Nanobody variants against the general stress protein of Pseudolysobacter antarcticus

Target sequence: MRSDSMSQSHLDNDAVKEVGKHIRHAKVAMFTTRSNGDRLISRPLHTRDTEFDGNLWFFTGLDTTKVGEIKSNPRVNLAYVDAGDGAFLSVEGRAEIVRDQHKVDELWSDAMDSIFFKGGKTDPNLVLIKVTCESAELWTSSSTAIGRVYNFIKAKITGDEKDLGAHKHVELKH

Starting nanobody, numbered sequentially along the chain: QVQLVESGGGLVQAGGSLRLSCAASGSSIEGYGSGWYRQAPGKQRELVAAIYKDGDTKYADSVKGRFTLSRDNAKNTVYLQMNSLKPEDTAVYYCNVFDDFAYWGQGTQVTVSS

Folding the sequences together gives this model.
Amino acid sequence: MRSDSMSQSHLDNDAVKEVGKHIRHAKVAMFTTRSNGDRLISRPLHTRDTEFDGNLWFFTGLDTTKVGEIKSNPRVNLAYVDAGDGAFLSVEGRAEIVRDQHKVDELWSDAMDSIFFKGGKTDPNLVLIKVTCESAELWTSSSTAIGRVYNFIKAKITGDEKDLGAHKHVELKH
Amino acid sequence: QVQLVESGGGLVQAGGSLRLSCAASGSSIEGYGSGWYRQAPGKQRELVAAIYKDGDTKYADSVKGRFTLSRDNAKNTVYLQMNSLKPEDTAVYYCNVFDDFAYWGQGTQVTVSS
């Protein structure tokens, strides 16, 4: 494939890098699921450190309520605050519960993860959450002579289409 | 936000004992796991001991039988009793409190002289 002249590959590269940068800096998502009775419930989860390719990965316990919630309704939102860069990120996607020991082995860090799982990386309660990201909305700030300006970047990340939008004012979703 | 304050570190001769404390504030530890990690110079951080919500404990093989982890929910505090200390136990000890997410203390130095 051509490197930088395809609109999709050029757009994906810049926008994916920007989103991935803020995720890497923030590390922790406020991970929102739909609970029984139409409630939205959030909790902090550590995002596994990978090169962002439109998928995000998390460890969790199979016996937690969020696993049941994801199985009932896979739509999730991930909110990140990158306080160091003054950036806020909202990621919409679909989550699935995955058992894949090769992926666990790839993502596992004894320094970070040993305490969460009594049985280590083969603990039967350990599962992966894979989030396939569908869109990302980014608010960033910059310092200028007249103050701070927030930019809104709407991004769409789907299978063959990755459209992480403009670096200035774009549509606000609500 | 949970804050963790570690104390009880210091210099001790081999064979001696120390008791580390980790006082939590801002939130009760009763519904969470608690633990201690350590990091010696030039080495990766390693789990020393953990106590889980259900009361089960886990110890590194190198400290089993010598270290005892306990917690006092009324004082919102986690303890690590370290007996029969060896020079190999020299490290910065970090406590944490966790469920799917962990909060870390700043660490307390333990130095065991031969």

All structures and changes in binding described here are computed, not measured.

Variant 1. All told, N96R/F101L is predicted to bind about as well as the starting design. In the binder's CDR3, N96 only grazes target I115, whereas R96 packs on target F116. L101 gives up the phenyl ring's contacts with target V28, P44 and H46 and lies against target R43. Binder A102 shifts from F116 to V28, binder D100 gains a hydrogen bond to the target's G61 backbone, and binder D56 adds packing on target K118. Gains and losses may cancel, and the starting design remains the best so far.

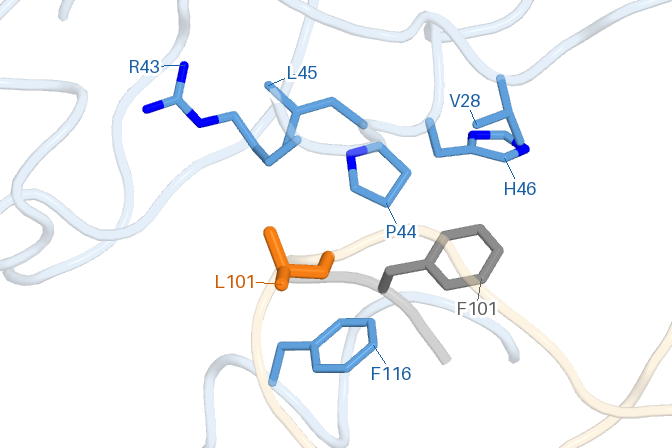
F101L near target V28, R43, P44 and H46, with the old side chain in gray, the new one in orange and target residues in blue. The close-ups each come from a single predicted structure, whose polar contacts are dashed; the description keeps to bonds found in a majority of the models.

Variant 2. Carrying D56N, the binder probably has much the same affinity as the best design so far. This CDR2 replacement trades a salt bridge with target K118 for packing against the same lysine. The charge seems dispensable, perhaps because binder D54 also pairs with K118. The replacement is not kept.

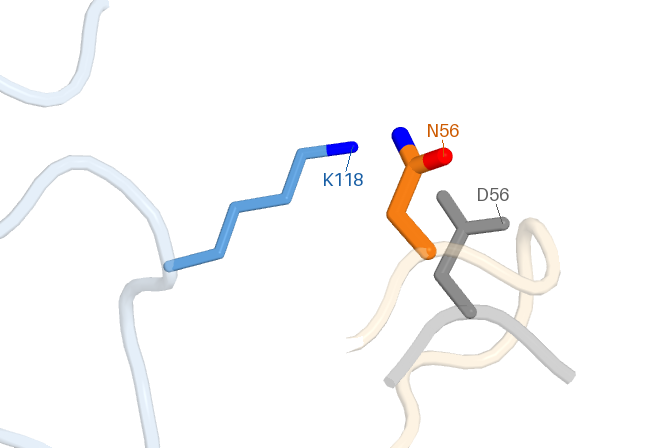
D56N beside target K118.

Variant 3. Y52I/D56N greatly weakens predicted binding. Binder Y52, in CDR2, hydrogen-bonds to the backbone of target I115 and packs on K118, and the variant has no reliable pose to compare with this. Since D56N alone changes little, suspicion falls on the isoleucine, which lacks both the reach and the hydroxyl of tyrosine. Both replacements are dropped.

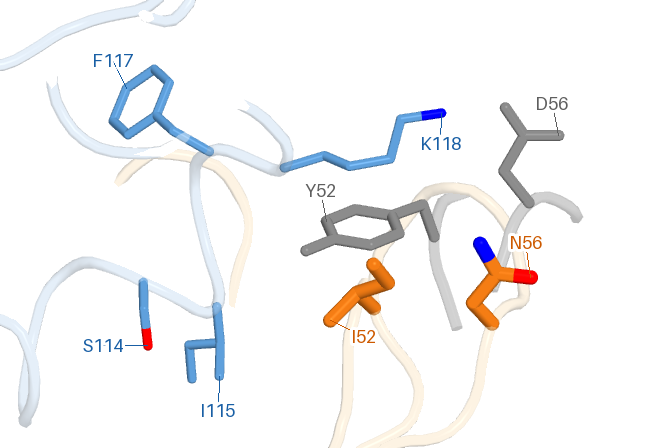
Y52I/D56N with target S114, I115, F117 and K118.

Variant 4. For D54I/F101T, the prediction is much weaker binding than the best design so far. The pair removes the CDR2 salt bridge from binder D54 to target K118, along with the CDR3 ring that covers target V28, P44 and H46. The new side chains cannot be placed with confidence, and either loss could be responsible. Neither replacement is kept.

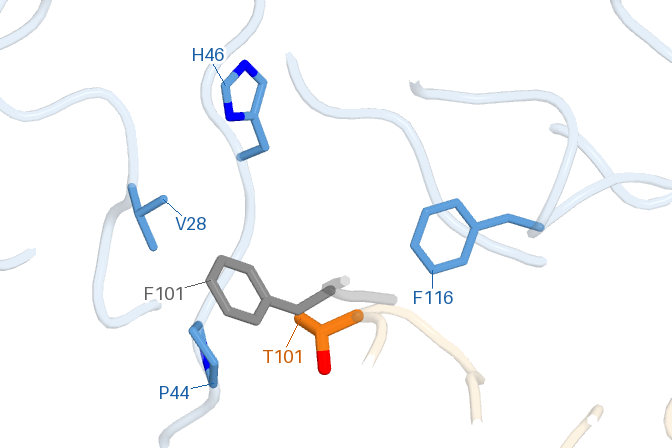
F101T near target V28, P44, H46 and F116.

Variant 5. According to the prediction, G35P/D100N binds worse than the best design so far. Binder G35, in CDR1, makes only glancing contact with target I115, while binder D100 forms a salt bridge with target K66. Proline restricts the backbone and asparagine removes the charge. Either could matter, but the pose is too uncertain to say, and the pair is set aside.

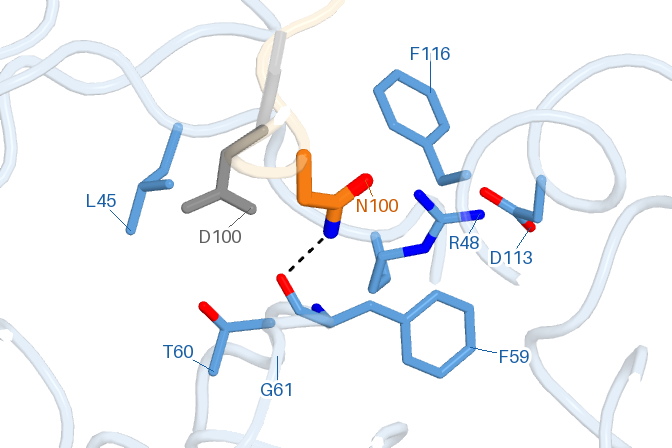
D100N near target L45, T60, G61 and F116.

Variant 6. Against the best design so far, F98L loses on predicted affinity. The CDR3 ring of binder F98 packs on target I115 and F116, and with leucine no dependable pose emerges. Hydrophobicity alone is apparently not enough here, possibly because the smaller side chain covers those two residues less well. F98 stays.

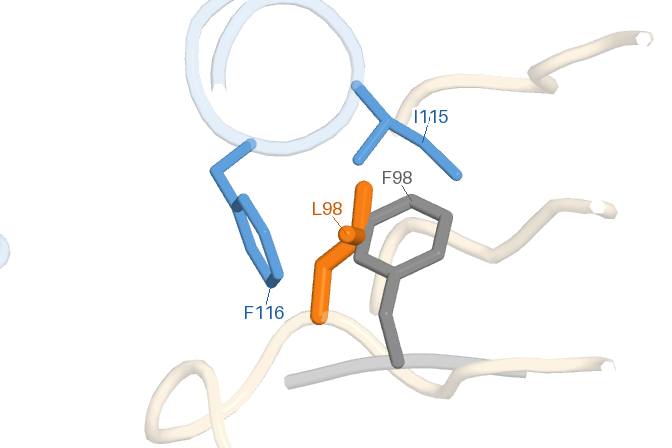
F98L beside target I115 and F116.

Variant 7. Overall, Y52L is expected to bind about as strongly as the best design so far. Binder L52 loses the hydrogen bond to the target's I115 backbone and the packing on K118, but packs on I115 itself. That nonpolar contact may compensate, so neither a ring nor a hydrogen bond seems essential. The contrast with isoleucine in variant 3 suggests that shape matters. Y52 is retained.

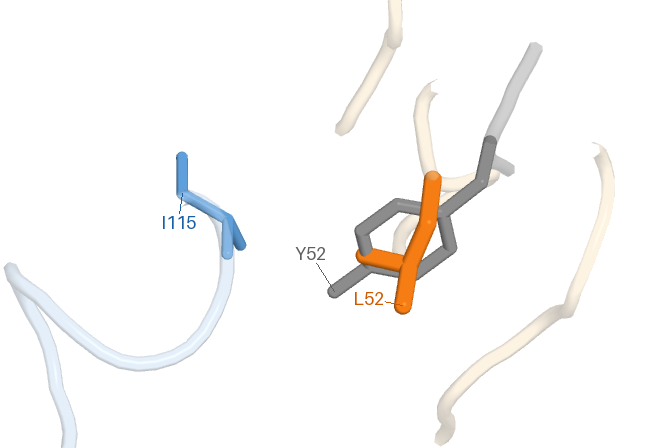
Y52L beside target I115, with the old binder laid onto the new pose.

Variant 8. With D100L, the binder is probably weaker than the best design so far. Leucine is similar in size to aspartate but cannot form the salt bridge with target K66. Although the resulting pose is uncertain, this single replacement suggests that the acidic group at binder position 100 is useful. D100 stays.

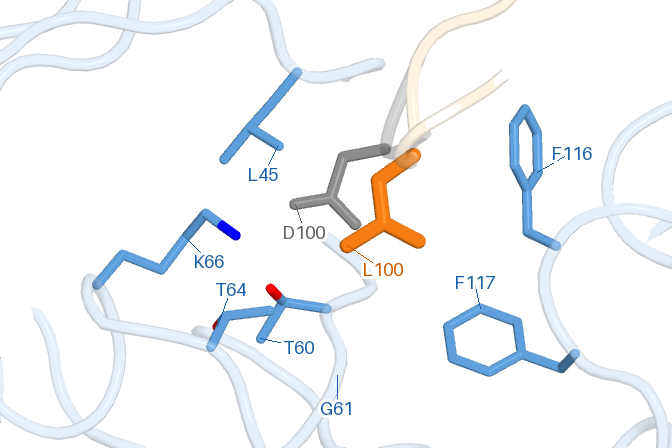
D100L near target L45, T60, G61 and K66.

Variant 9. D54L/D100T in the binder weakens predicted binding. Two salt bridges become impossible, from binder D54 to target K118 and from binder D100 to target K66, and no trustworthy pose is found. The result fits a role for D100 but cannot separate it from that of D54. Both aspartates remain.

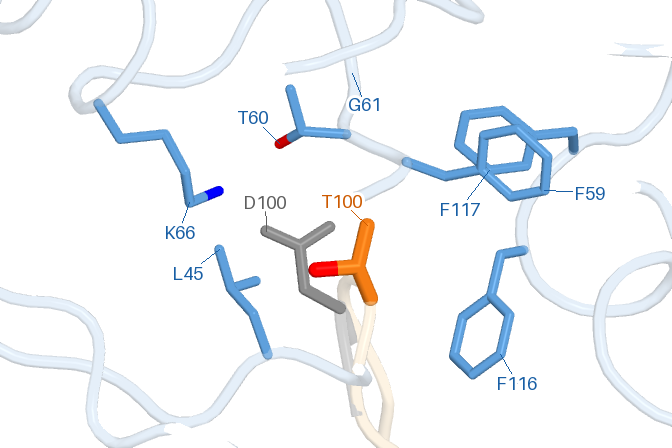
D100T near target L45, T60, G61 and K66.

Variant 10. The computed outcome for Y52S is a large loss of binding relative to the best design so far. Serine keeps a hydroxyl but is probably too short to reach the target's I115 backbone or pack on K118 as tyrosine does, and it lacks leucine's nonpolar bulk. The pose is unresolved, so this is an inference. The replacement is discarded.

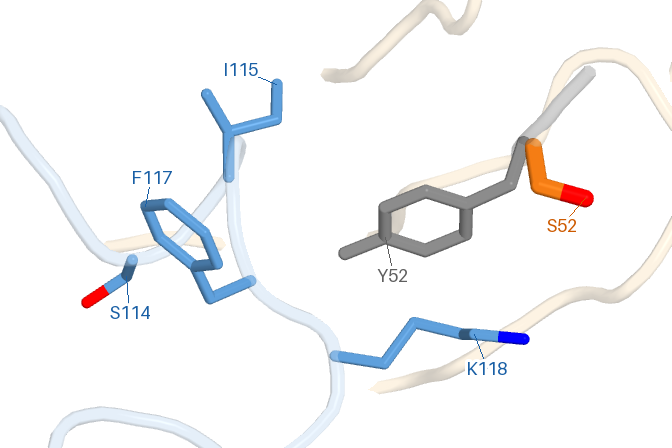
Y52S near target S114, I115, F117 and K118, with the variant laid onto the earlier design's pose.

Variant 11. The prediction has Y52F/D100G binding worse than the best design so far. Phenylalanine lacks the hydroxyl with which binder Y52 can bond to the target's I115 backbone, and glycine removes the partner of target K66. The pose is unreliable. Every variant lacking D100 has scored as a weaker binder, so the loss need not come from F52. Neither replacement is kept.

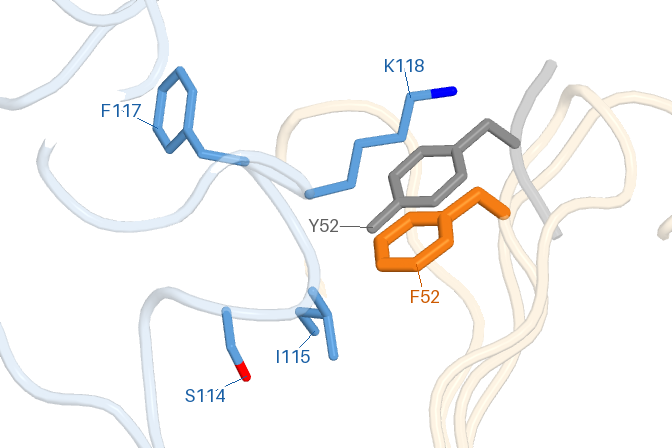
Y52F near target S114, I115, F117 and K118.

Variant 12. Against the best design so far, Y52M/F101V loses heavily on predicted affinity. Two binder rings go at once, one beside target I115 and K118, the other over target V28, P44 and H46. Like threonine in variant 4, valine is short and branched and may cover the latter patch poorly. With two changes and no clear pose, the cause stays open, and both are dropped.

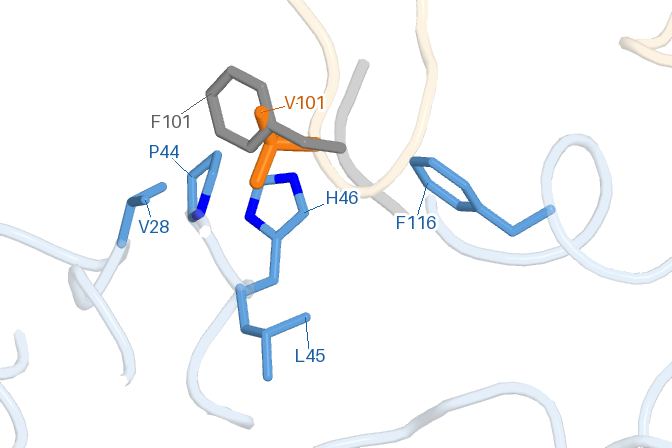
F101V near target V28, P44, H46 and F116.

Variant 13. All told, F98Y makes little difference to predicted binding. Binder Y98 preserves the packing on target I115 and F116 and adds a hydrogen bond to the I115 backbone. The site evidently has room for a polar tip, though the new bond may only repay the cost of taking the hydroxyl out of water. The starting design is still the best so far.

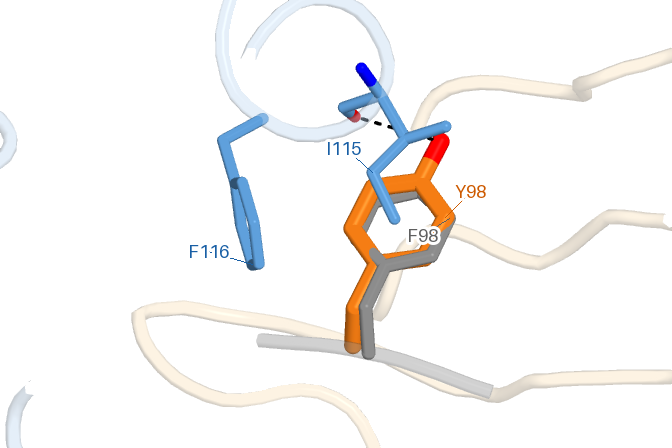
F98Y beside target I115 and F116.

Variant 14. Carrying G35Y, the binder is likely weaker than the best design so far. Binder G35 only brushes target I115, but a glycine can matter for the space it leaves. Tyrosine may crowd I115 or the surrounding binder side chains, although no convincing pose is available to check this. G35 stays.

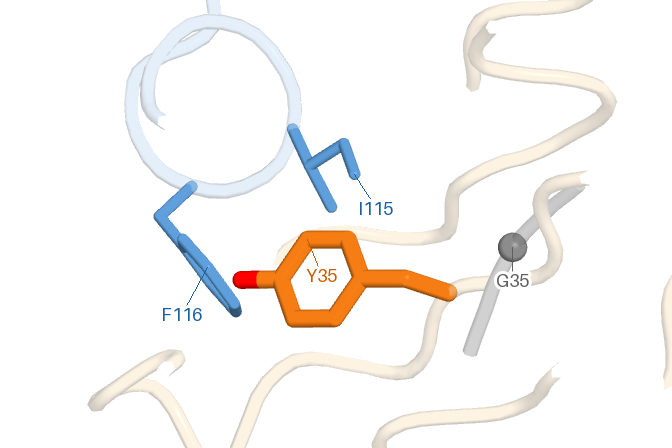
G35Y near target I115 and F116.

Variant 15. Y52R/N96S lowers predicted affinity. Arginine puts a positive charge where binder Y52 packs on target K118, which could be repulsive, while serine shortens a side chain that scarcely meets target I115. The pose is uncertain and the two effects are not separated. Neither replacement is carried forward.

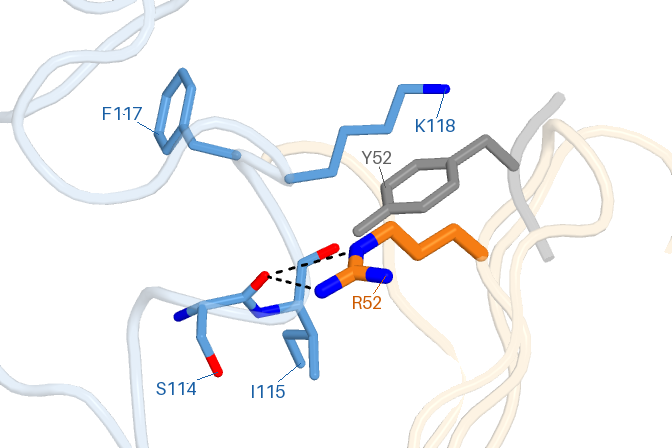
Y52R near target S114, I115, F117 and K118.

Variant 16. For Y52W/F98R, the prediction is much stronger binding than the best design so far. Binder W52 keeps the hydrogen bond to the target's I115 backbone and the packing on K118. Binder R98 still packs on target I115 and F116, and adds a salt bridge with D113 and a hydrogen bond to the M112 backbone, despite lying near the like charge of target R48. Binder N96 now packs on I115, and binder A102 exchanges its contact with F116 for a backbone hydrogen bond to target H46. Arginine's nonpolar stem and charged tip seem well matched to this site, but the pair does not reveal each replacement's share. Both are carried forward in the new best design so far.

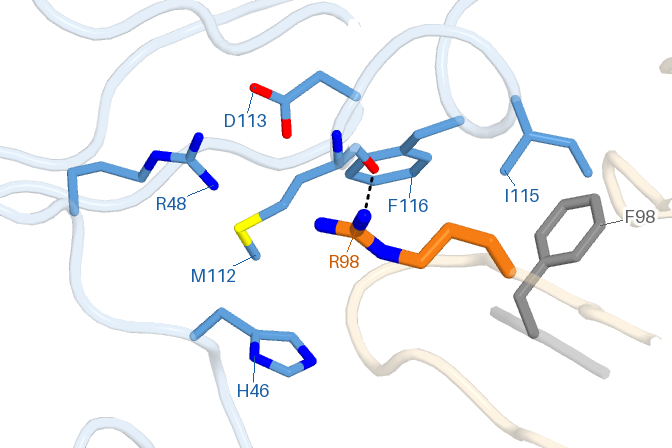
F98R among target R48, M112, D113, I115 and F116.

Variant 17. According to the prediction, R98V binds worse than the best design so far. Binder V98 still packs on target I115 and F116 and removes the like-charge pairing with R48, but loses the bonds to D113 and the M112 backbone. Binder Y37, A50 and N96 also lose their packing on I115. With W52 unchanged, this isolates a contribution from arginine, which may help seat the whole target segment. R98 is kept.

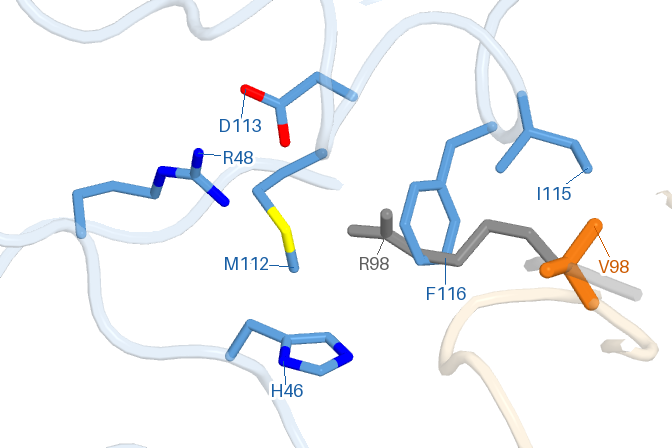
R98V among target R48, M112, D113, I115 and F116.

Variant 18. Against the best design so far, F101Y wins by a wide margin on predicted affinity. Binder Y101 packs on target V28, P44 and H46, just as phenylalanine does. The new contacts are in the binder's framework: Y37 packs on target S114 and hydrogen-bonds to its backbone, and R45 hydrogen-bonds to the backbone of target A111. The binder may settle slightly differently, but the local contacts do not explain why the hydroxyl helps. The replacement is kept.

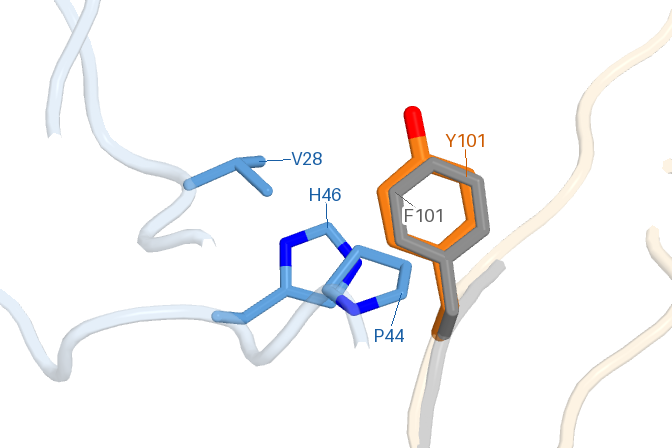
F101Y beside target V28, P44 and H46.

The best design overall is Y52W/F98R/F101Y, which has a confidently modelled interface and is predicted to bind far better than the starting nanobody.

Final sequence: QVQLVESGGGLVQAGGSLRLSCAASGSSIEGYGSGWYRQAPGKQRELVAAIWKDGDTKYADSVKGRFTLSRDNAKNTVYLQMNSLKPEDTAVYYCNVRDDYAYWGQGTQVTVSS

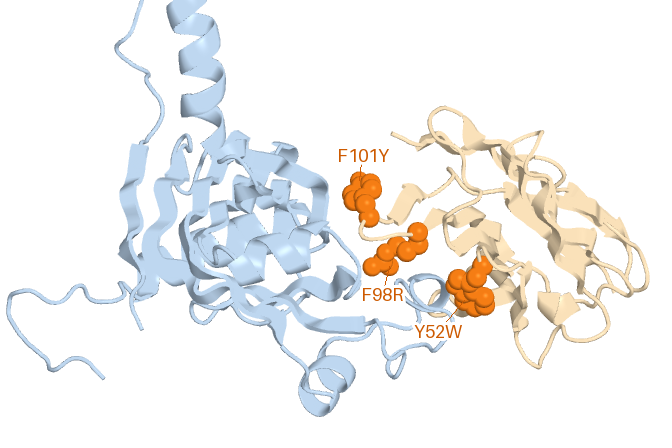
The final complex, with the target in pale blue, the binder in pale orange and the side chains that differ from the start as orange spheres.

The predictions favor a binder that wraps the target's segment from A111 to K118, packing on its nonpolar side chains and hydrogen-bonding to its backbone. Target I115 is central, contacted by binder Y37, L47, A50, W52 and N96, while binder Y37 and R45 bond to the nearby backbone. Position 52 suits tryptophan or tyrosine, which can both pack and donate a hydrogen bond, and it tolerates leucine. Position 98 favors arginine, long enough to pack on target F116 while reaching D113 and the M112 backbone.

Beside this segment, the predictions favor tyrosine at binder position 101, over target V28, P44 and H46, and aspartate at 100, paired with target K66. Binder D54 and D56 both pair with target K118. The charge at 56 appears optional, and D54 is never tested alone.

The models argue against serine at binder position 52, leucine or valine at 98, loss of the aspartate at 100 and a bulky residue in place of G35. Isoleucine at 52 and short, branched side chains at 101 also look unfavorable, though that evidence comes only from paired replacements.